# Mutating a minibinder against a Caballeronia HEPN domain

The target was a HEPN domain-containing protein from an unclassified Caballeronia, and the sequence used may be one domain of it.

Target sequence: MSSTAQEWVECAAALMRHATTEPQYRTVCSRAYYGAFHAANEFHRRLPAPGTVGRASGRHDQLIQQLCNPMIRPNDAKHALSKAIGLDLITLRNARVRADYHPSENVNHDVAEQSTQLAAKVIRKTT

Starting binder, 89 residues: DDDDDDDDERKERAEELWEEHKEEVLDLEEEELYQELYDKLGLPRNPKMTAKLYKILFIKYPDEFVEIQEKIQEKVEEIKEEFIEKVLA

In silico complex, binder last:
Amino acid sequence: MSSTAQEWVECAAALMRHATTEPQYRTVCSRAYYGAFHAANEFHRRLPAPGTVGRASGRHDQLIQQLCNPMIRPNDAKHALSKAIGLDLITLRNARVRADYHPSENVNHDVAEQSTQLAAKVIRKTT
Amino acid sequence: DDDDDDDDERKERAEELWEEHKEEVLDLEEEELYQELYDKLGLPRNPKMTAKLYKILFIKYPDEFVEIQEKIQEKVEEIKEEFIEKVLA
């Protein structure tokens, strides 16, 4: 049985409380995005219709594109919420990509903390 | 002329596929490294990492856990080349 998105975001917050080194801050960013991504995916799957993918391919690009381009009524509360979640995922993914794939770029305490806080906001938006 | 252009287009397409799928590919490689860590620590085989286990490993075995993350970072180019080779095959 796999862990829930909320459990992964709570895991990232717990890691943040123990983190003291740059490799540990990078790990926090990675887990914050992982949890937020899955929460956002679950939110998107509950929408009455999927958002448009445009030219996006790959799971991460497609989800973000779909969240930013919802195909539900503009006056539905979930329309603006979907866009807000999509923007949050862009920020979290940028931190994750930097942390996981750009070893020469610094990832400090503040970047990791901001990632855990933003991921927690995504959990609240998706529940 | 035609053969060279086709090869260049195929290589460019393979790199586009890498950029679109690299996160999924690298996640699979990381999962294999976790299995090696479980074996090293004498833990039972787990089909998938849980949030609880991840936190335990991070707190109790920080050096070993960080080593896995660093191995992935060091191998990104090698994994990319293997991916591209498979796409072109």

The target site was mostly helical. One side presented nonpolar surface around W8, C11, A14 and L15, while the other carried R59, H60, R93, R96, D100 and Y101. The binder set helix 2 against the first side and helix 1 against the second, with helix 3 near the target's P23 and T27.

All structures and binding outcomes below came from computation, and none was measured. Each trial mutated the current lead, initially the starting binder, and was compared with it.

## Trial 1: E23W and P62N

With E23W and P62N, the binder was predicted to bind far worse. E23, on helix 1, had rested against the target's H60 and formed salt bridges with R93 and R96, whereas P62 on helix 3 only grazed Q24. The variant had no reliable placement on the target. Replacing an acid between arginines with a bulky neutral ring was the likelier cause, though the mutations were not separated.

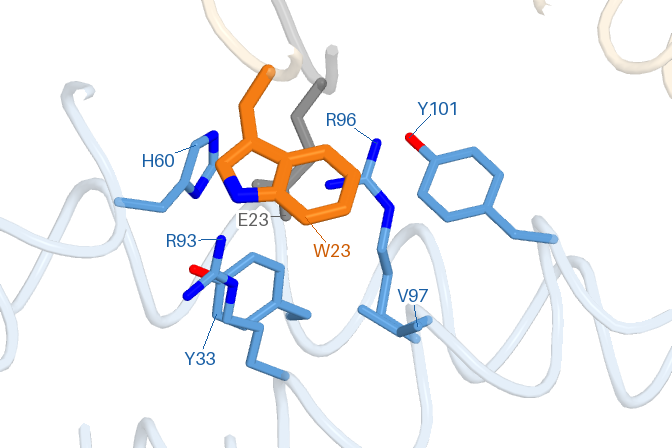
E23W, laid onto the earlier design's pose near target H60, R93 and R96, with the old side chain gray, the new one orange and target residues blue. The close-ups each come from a single predicted structure, whose polar contacts are dashed; the text goes by what most predictions agree on, which may be fewer bonds.

## Trial 2: E20F, K55H and E70M

The combination of E20F, K55H and E70M ranked far lower. The binder's E20 had hydrogen-bonded to target S57, K55 had lain across A14 and L15, and E70 had no lasting contact. Phenylalanine could not make that hydrogen bond, and histidine lacked lysine's long aliphatic stem. With no dependable pose, either loss remained a possible explanation.

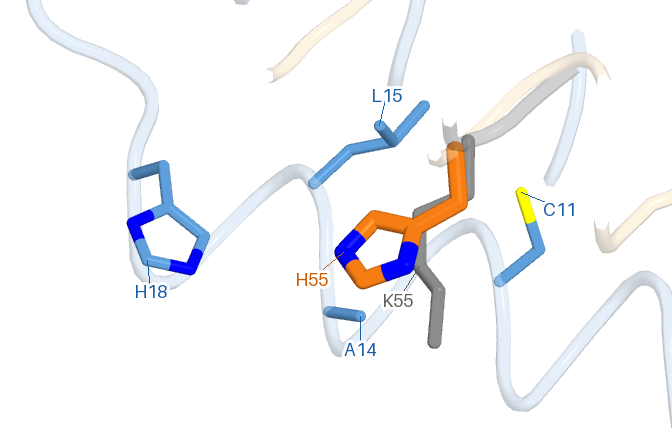
K55H beside target C11, A14, L15 and H18.

## Trial 3: E24M

E24M alone was predicted to destabilize the complex severely. The helix 1 glutamate had leaned on target R59 and hydrogen-bonded to its backbone, and the methionine variant could not be placed with confidence. Methionine offered similar length without the carboxylate, suggesting that polarity or charge mattered here.

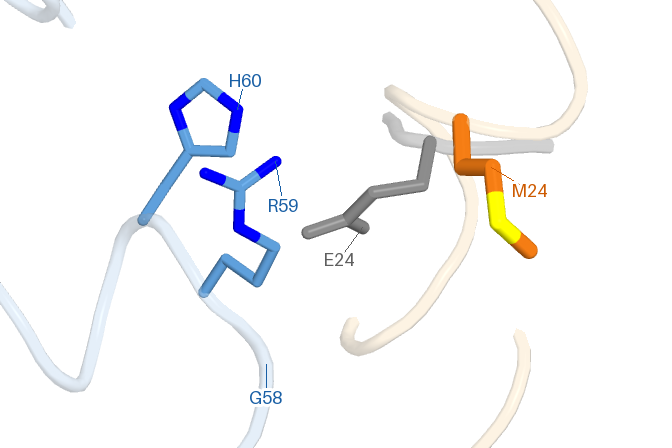
E24M near target G58, R59 and H60.

## Trial 4: Y54E

Y54E came out far behind in the prediction. From helix 2, the tyrosine had nestled among the target's W8, C11, L15, T27 and R31. Glutamate removed the ring and brought charge into largely nonpolar surroundings, which probably explained why no convincing complex emerged, even with R31 nearby.

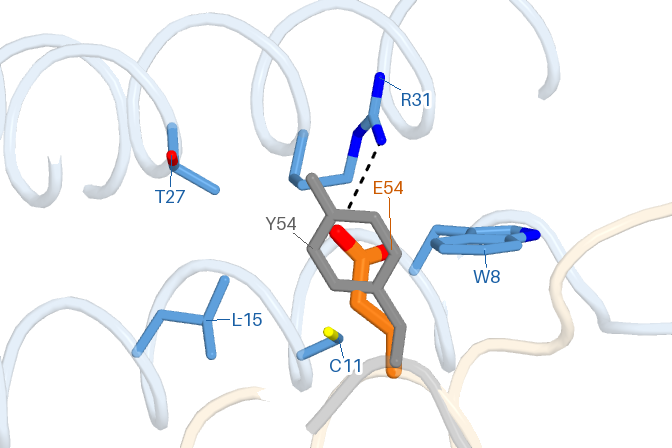
Y54E among target W8, C11, L15, T27 and R31.

## Trial 5: E23F and T50Q

Pairing E23F with T50Q was predicted to diminish binding sharply, and the pose became uncertain. T50, in a binder loop, had only brushed target S3 and W8. As in trial 1, an aromatic ring had replaced the acid that paired with R93 and R96, strengthening the suspicion that this charge was needed.

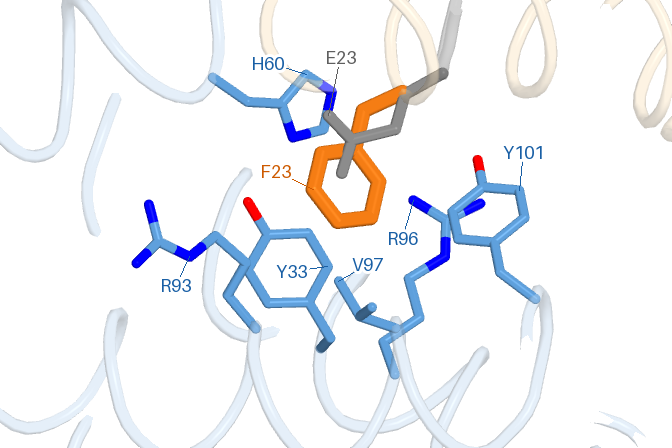
E23F facing target H60, R93, R96 and Y101.

## Trial 6: H21T, L26H and T50Y

The variant carrying H21T, L26H and T50Y ranked lower. H21 and T50 had made only glancing contact with the target, but L26 on helix 1 had packed against its Y101. A more polar histidine may have suited that ring less well, although the unresolved pose left the cause open.

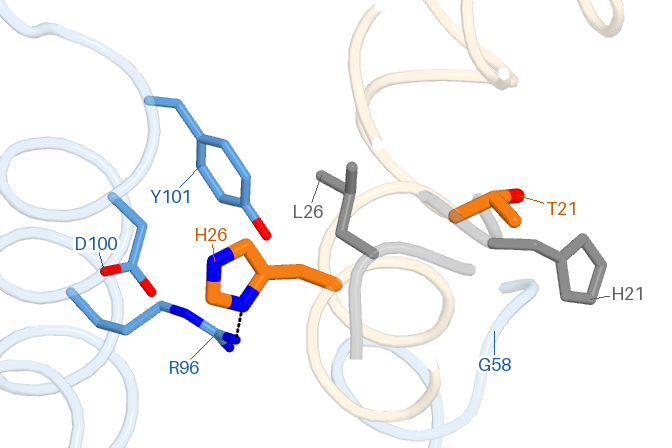
L26H and H21T with target G58, R96, D100 and Y101.

## Trial 7: A51I

A51I was predicted to bind much worse. The helix 2 alanine had sat against target E7 and W8, with its backbone hydrogen-bonded to S3. No trustworthy pose remained. Isoleucine branches right next to the backbone, a shape that may have been hard to accommodate at such close range.

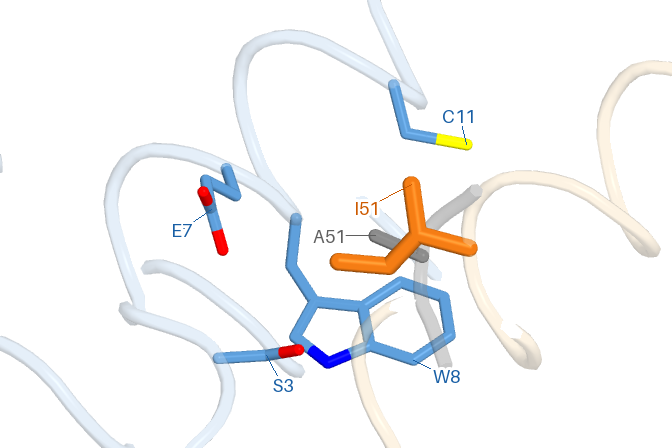
A51I beside target S3, E7, W8 and C11.

## Trial 8: E23D and L26N

Together, E23D and L26N came out behind in the prediction. D23 kept the contact with target H60 and the salt bridge to R96 and added a hydrogen bond to Y101, but lost R93. N26 scarcely reached Y101, although the binder's K22 now lay against it. The acid's shorter reach and the loss of leucine's packing could both have contributed.

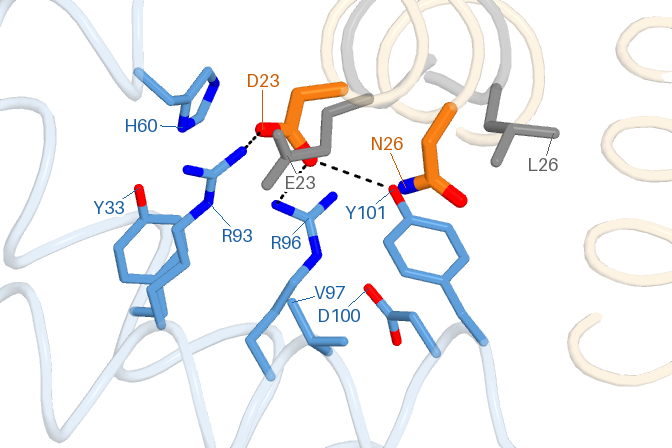
E23D and L26N near target H60, R93, R96 and Y101.

## Trial 9: F58M

F58M was predicted to destabilize the complex greatly. The helix 2 phenylalanine had covered target L15, Q24 and T27, and the variant found no well-defined position. Since methionine is also hydrophobic, the result suggested that this surface needed the breadth and rigidity of a ring.

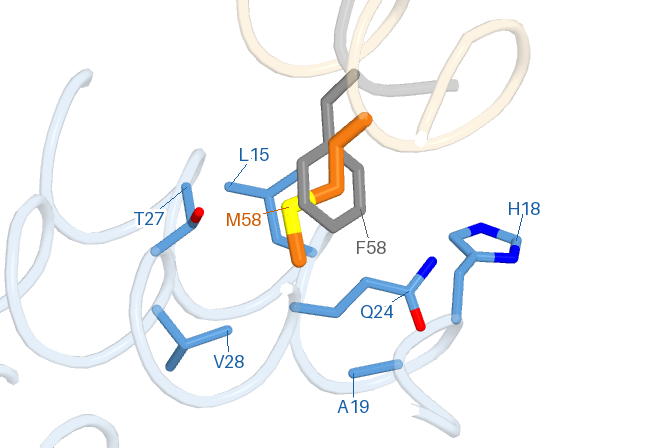
F58M against target L15, H18, Q24 and T27.

## Trial 10: E23Y and A51L

E23Y with A51L ranked far lower, again without a credible pose. Tyrosine removed the charge that had engaged target R93 and R96, while leucine added bulk beside E7 and W8. The outcome resembled those of the other aromatics at binder position 23, so it said little about leucine itself.

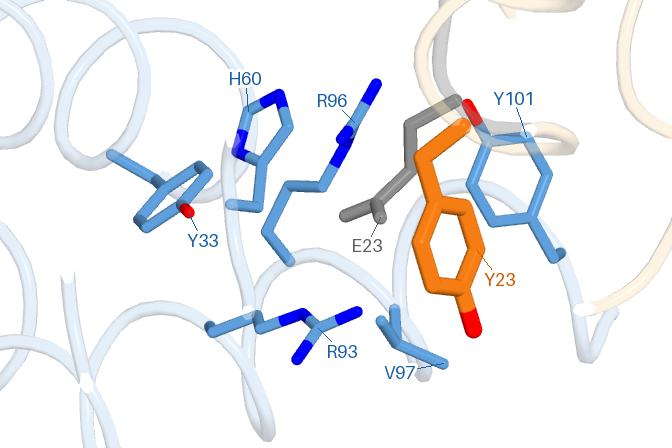
E23Y near target H60, R93, R96 and Y101.

## Trial 11: E20K and K48E

The charge reversals E20K and K48E were predicted to diminish binding, and left the binder's placement in doubt. Loop residue K48 had no persistent target contact, while E20 had hydrogen-bonded to S57. Putting lysine near the target's R55 may have been unfavorable, but this was not tested alone.

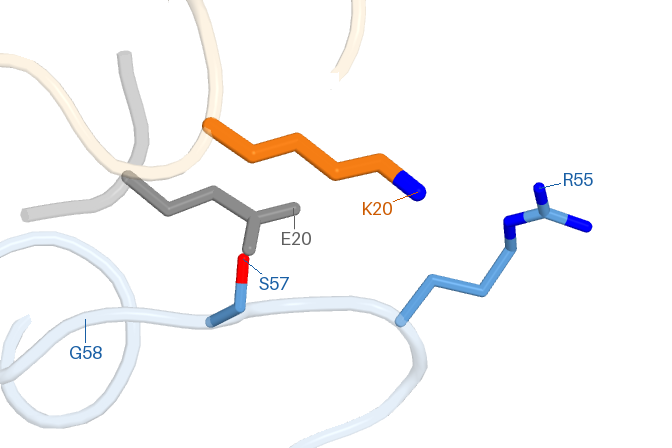
E20K near target R55, S57 and G58.

## Trial 12: Q73R

Q73R was predicted to boost binding and became the current lead. On helix 3, glutamine had touched target D100 and hydrogen-bonded to the A99 backbone. Arginine still touched D100, but also packed on R26 and hydrogen-bonded to T27 and the P23 backbone. Its length and hydrogen-bond donors plausibly let it span these parts of the target. Elsewhere, the binder's K22 met Y101 and E70 met P23, while K55 slipped off L15.

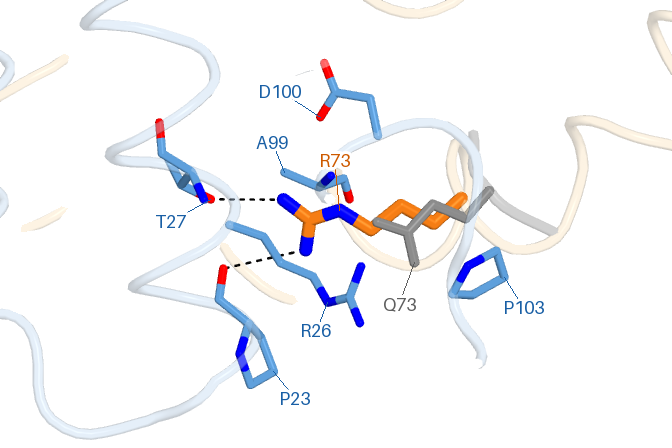
Q73R among target P23, R26, T27, A99 and D100.

## Trial 13: E19I, E20W and E70F

With E19I, E20W and E70F, the design came out far behind the current lead in the prediction. I19 packed on target Y101, where glutamate had merely skimmed R93, and W20 traded the S57 hydrogen bond for contact with D61 and R93. F70 lost touch with P23. The binder's E23 gained a salt bridge to R96 and E24 settled against R59, but R73 let go of P23, R26 and T27. The new packing apparently did not offset the lost polar contacts.

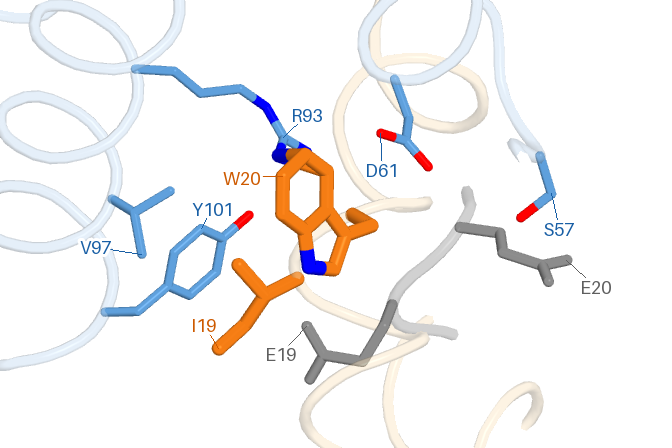
E20W and E19I with target S57, D61, R93 and Y101.

## Trial 14: E23D and T50A

E23D plus T50A was predicted to bind far worse, and no clear pose was found. In the current lead, E23 contacted target H60 and formed a salt bridge with R93, while T50 lightly touched S2, S3 and W8. Aspartate had missed R93 in trial 8, so insufficient reach was again plausible, though T50A could have contributed.

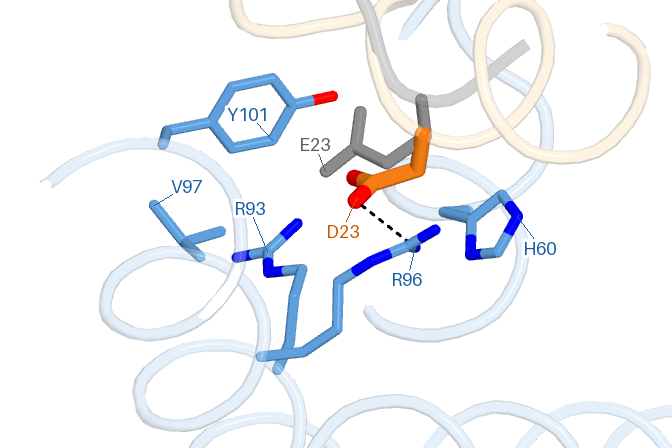
E23D near target H60, R93 and R96.

## Trial 15: E24D and L26W

E24D and L26W were together predicted to stabilize the complex, and both were carried forward. E24 had by then been only loosely in touch with target R59 and H60. D24 packed and formed a salt bridge with R59 and hydrogen-bonded to H60, while W26 covered D100 as well as Y101. A better-placed acid and a broader ring may each have helped. The binder also gained contacts from K22 to V97, from M49 to W8 and, as a salt bridge, from E30 to R31. Its E70 and R73 lost P23, and R73 also left R26.

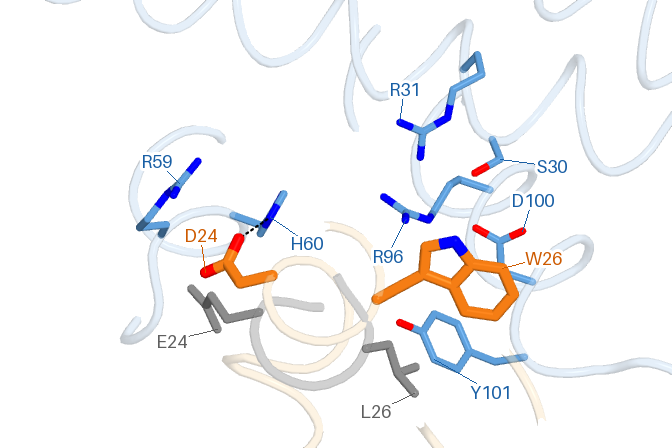
L26W and E24D with target R59, H60, D100 and Y101.

## Trial 16: E30Q and A51L

E30Q with A51L ranked about level with the current lead and was not kept. On helix 1, Q30 retained only faint contact with target R31 in place of the salt bridge. L51 lost the backbone hydrogen bond to S3 but added C11 to its packing on E7 and W8. The binder's K55 also reached C11, while Y54 lost it, M49 left W8 and K48 left S2. Position 51 could therefore hold a larger residue in this background, hinting that isoleucine's problem had been its shape.

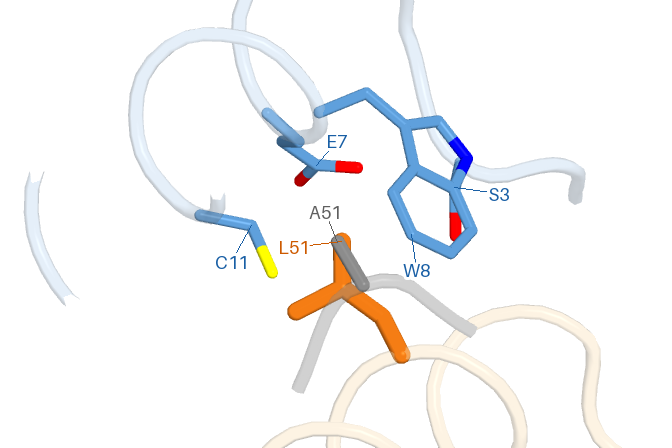
A51L against target S3, E7, W8 and C11.

## Trial 17: E30Q, P47A and F65L

The set E30Q, P47A and F65L ranked higher and became the current lead. Q30 replaced the salt bridge to target R31 with a hydrogen bond. Loop position 47 had no steady contact before or after, and L65 on helix 3 gave up phenylalanine's packing on T27. The binder's D24 gained G58, while K48 lost S2 and R73 lost a hydrogen bond to the A99 backbone. These contacts did not explain the improvement, and no single mutation could be credited.

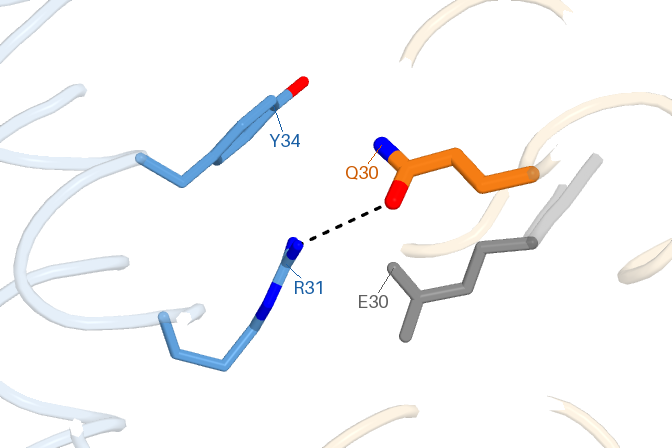
E30Q beside target R31 and Y34.

## The final design

The design from trial 17 was the best overall. It carried E24D, L26W, E30Q, P47A, F65L and Q73R, ranked far higher than the start and had a confidently predicted interface.

Final sequence: DDDDDDDDERKERAEELWEEHKEDVWDLEQEELYQELYDKLGLPRNAKMTAKLYKILFIKYPDELVEIQEKIREKVEEIKEEFIEKVLA

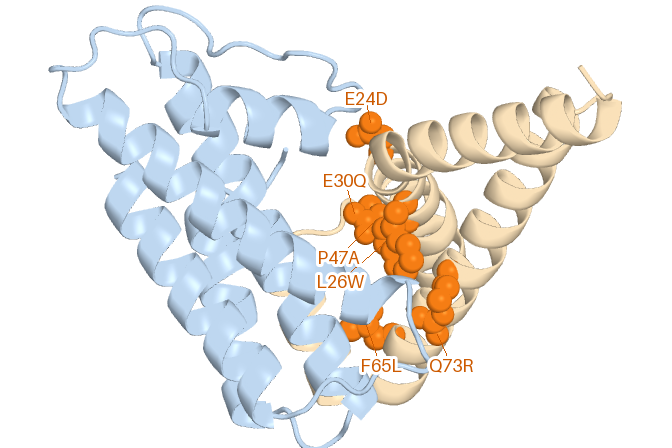
The final complex, with the target pale blue, the binder pale orange and side chains that differ from the start as orange spheres.

## What this target wants from a binder

The predictions favored aromatic rings on binder helix 2: Y54 among target W8, C11, L15, T27 and R31, and F58 over L15, H18, A19, Q24 and T27. Alanine suited position 51, and leucine appeared tolerable there.

On helix 1, they favored acids facing the target's basic patch. In the final model, the binder's E23 paired with R93, D24 hydrogen-bonded to the R59 backbone, and D27, never mutated, bridged R59 and R96. E20 hydrogen-bonded to S57, while W26 provided a broad surface against R96, D100 and Y101. On helix 3, the predictions preferred arginine to glutamine at position 73, although its partners shifted and it ended against Y101 and P103.

The clearest changes to avoid, each predicted to be damaging alone, were E24M, A51I, Y54E and F58M. Variants that replaced E20 or E23, or put histidine or asparagine at position 26, also ranked lower, but always alongside other mutations, so those warnings were less certain.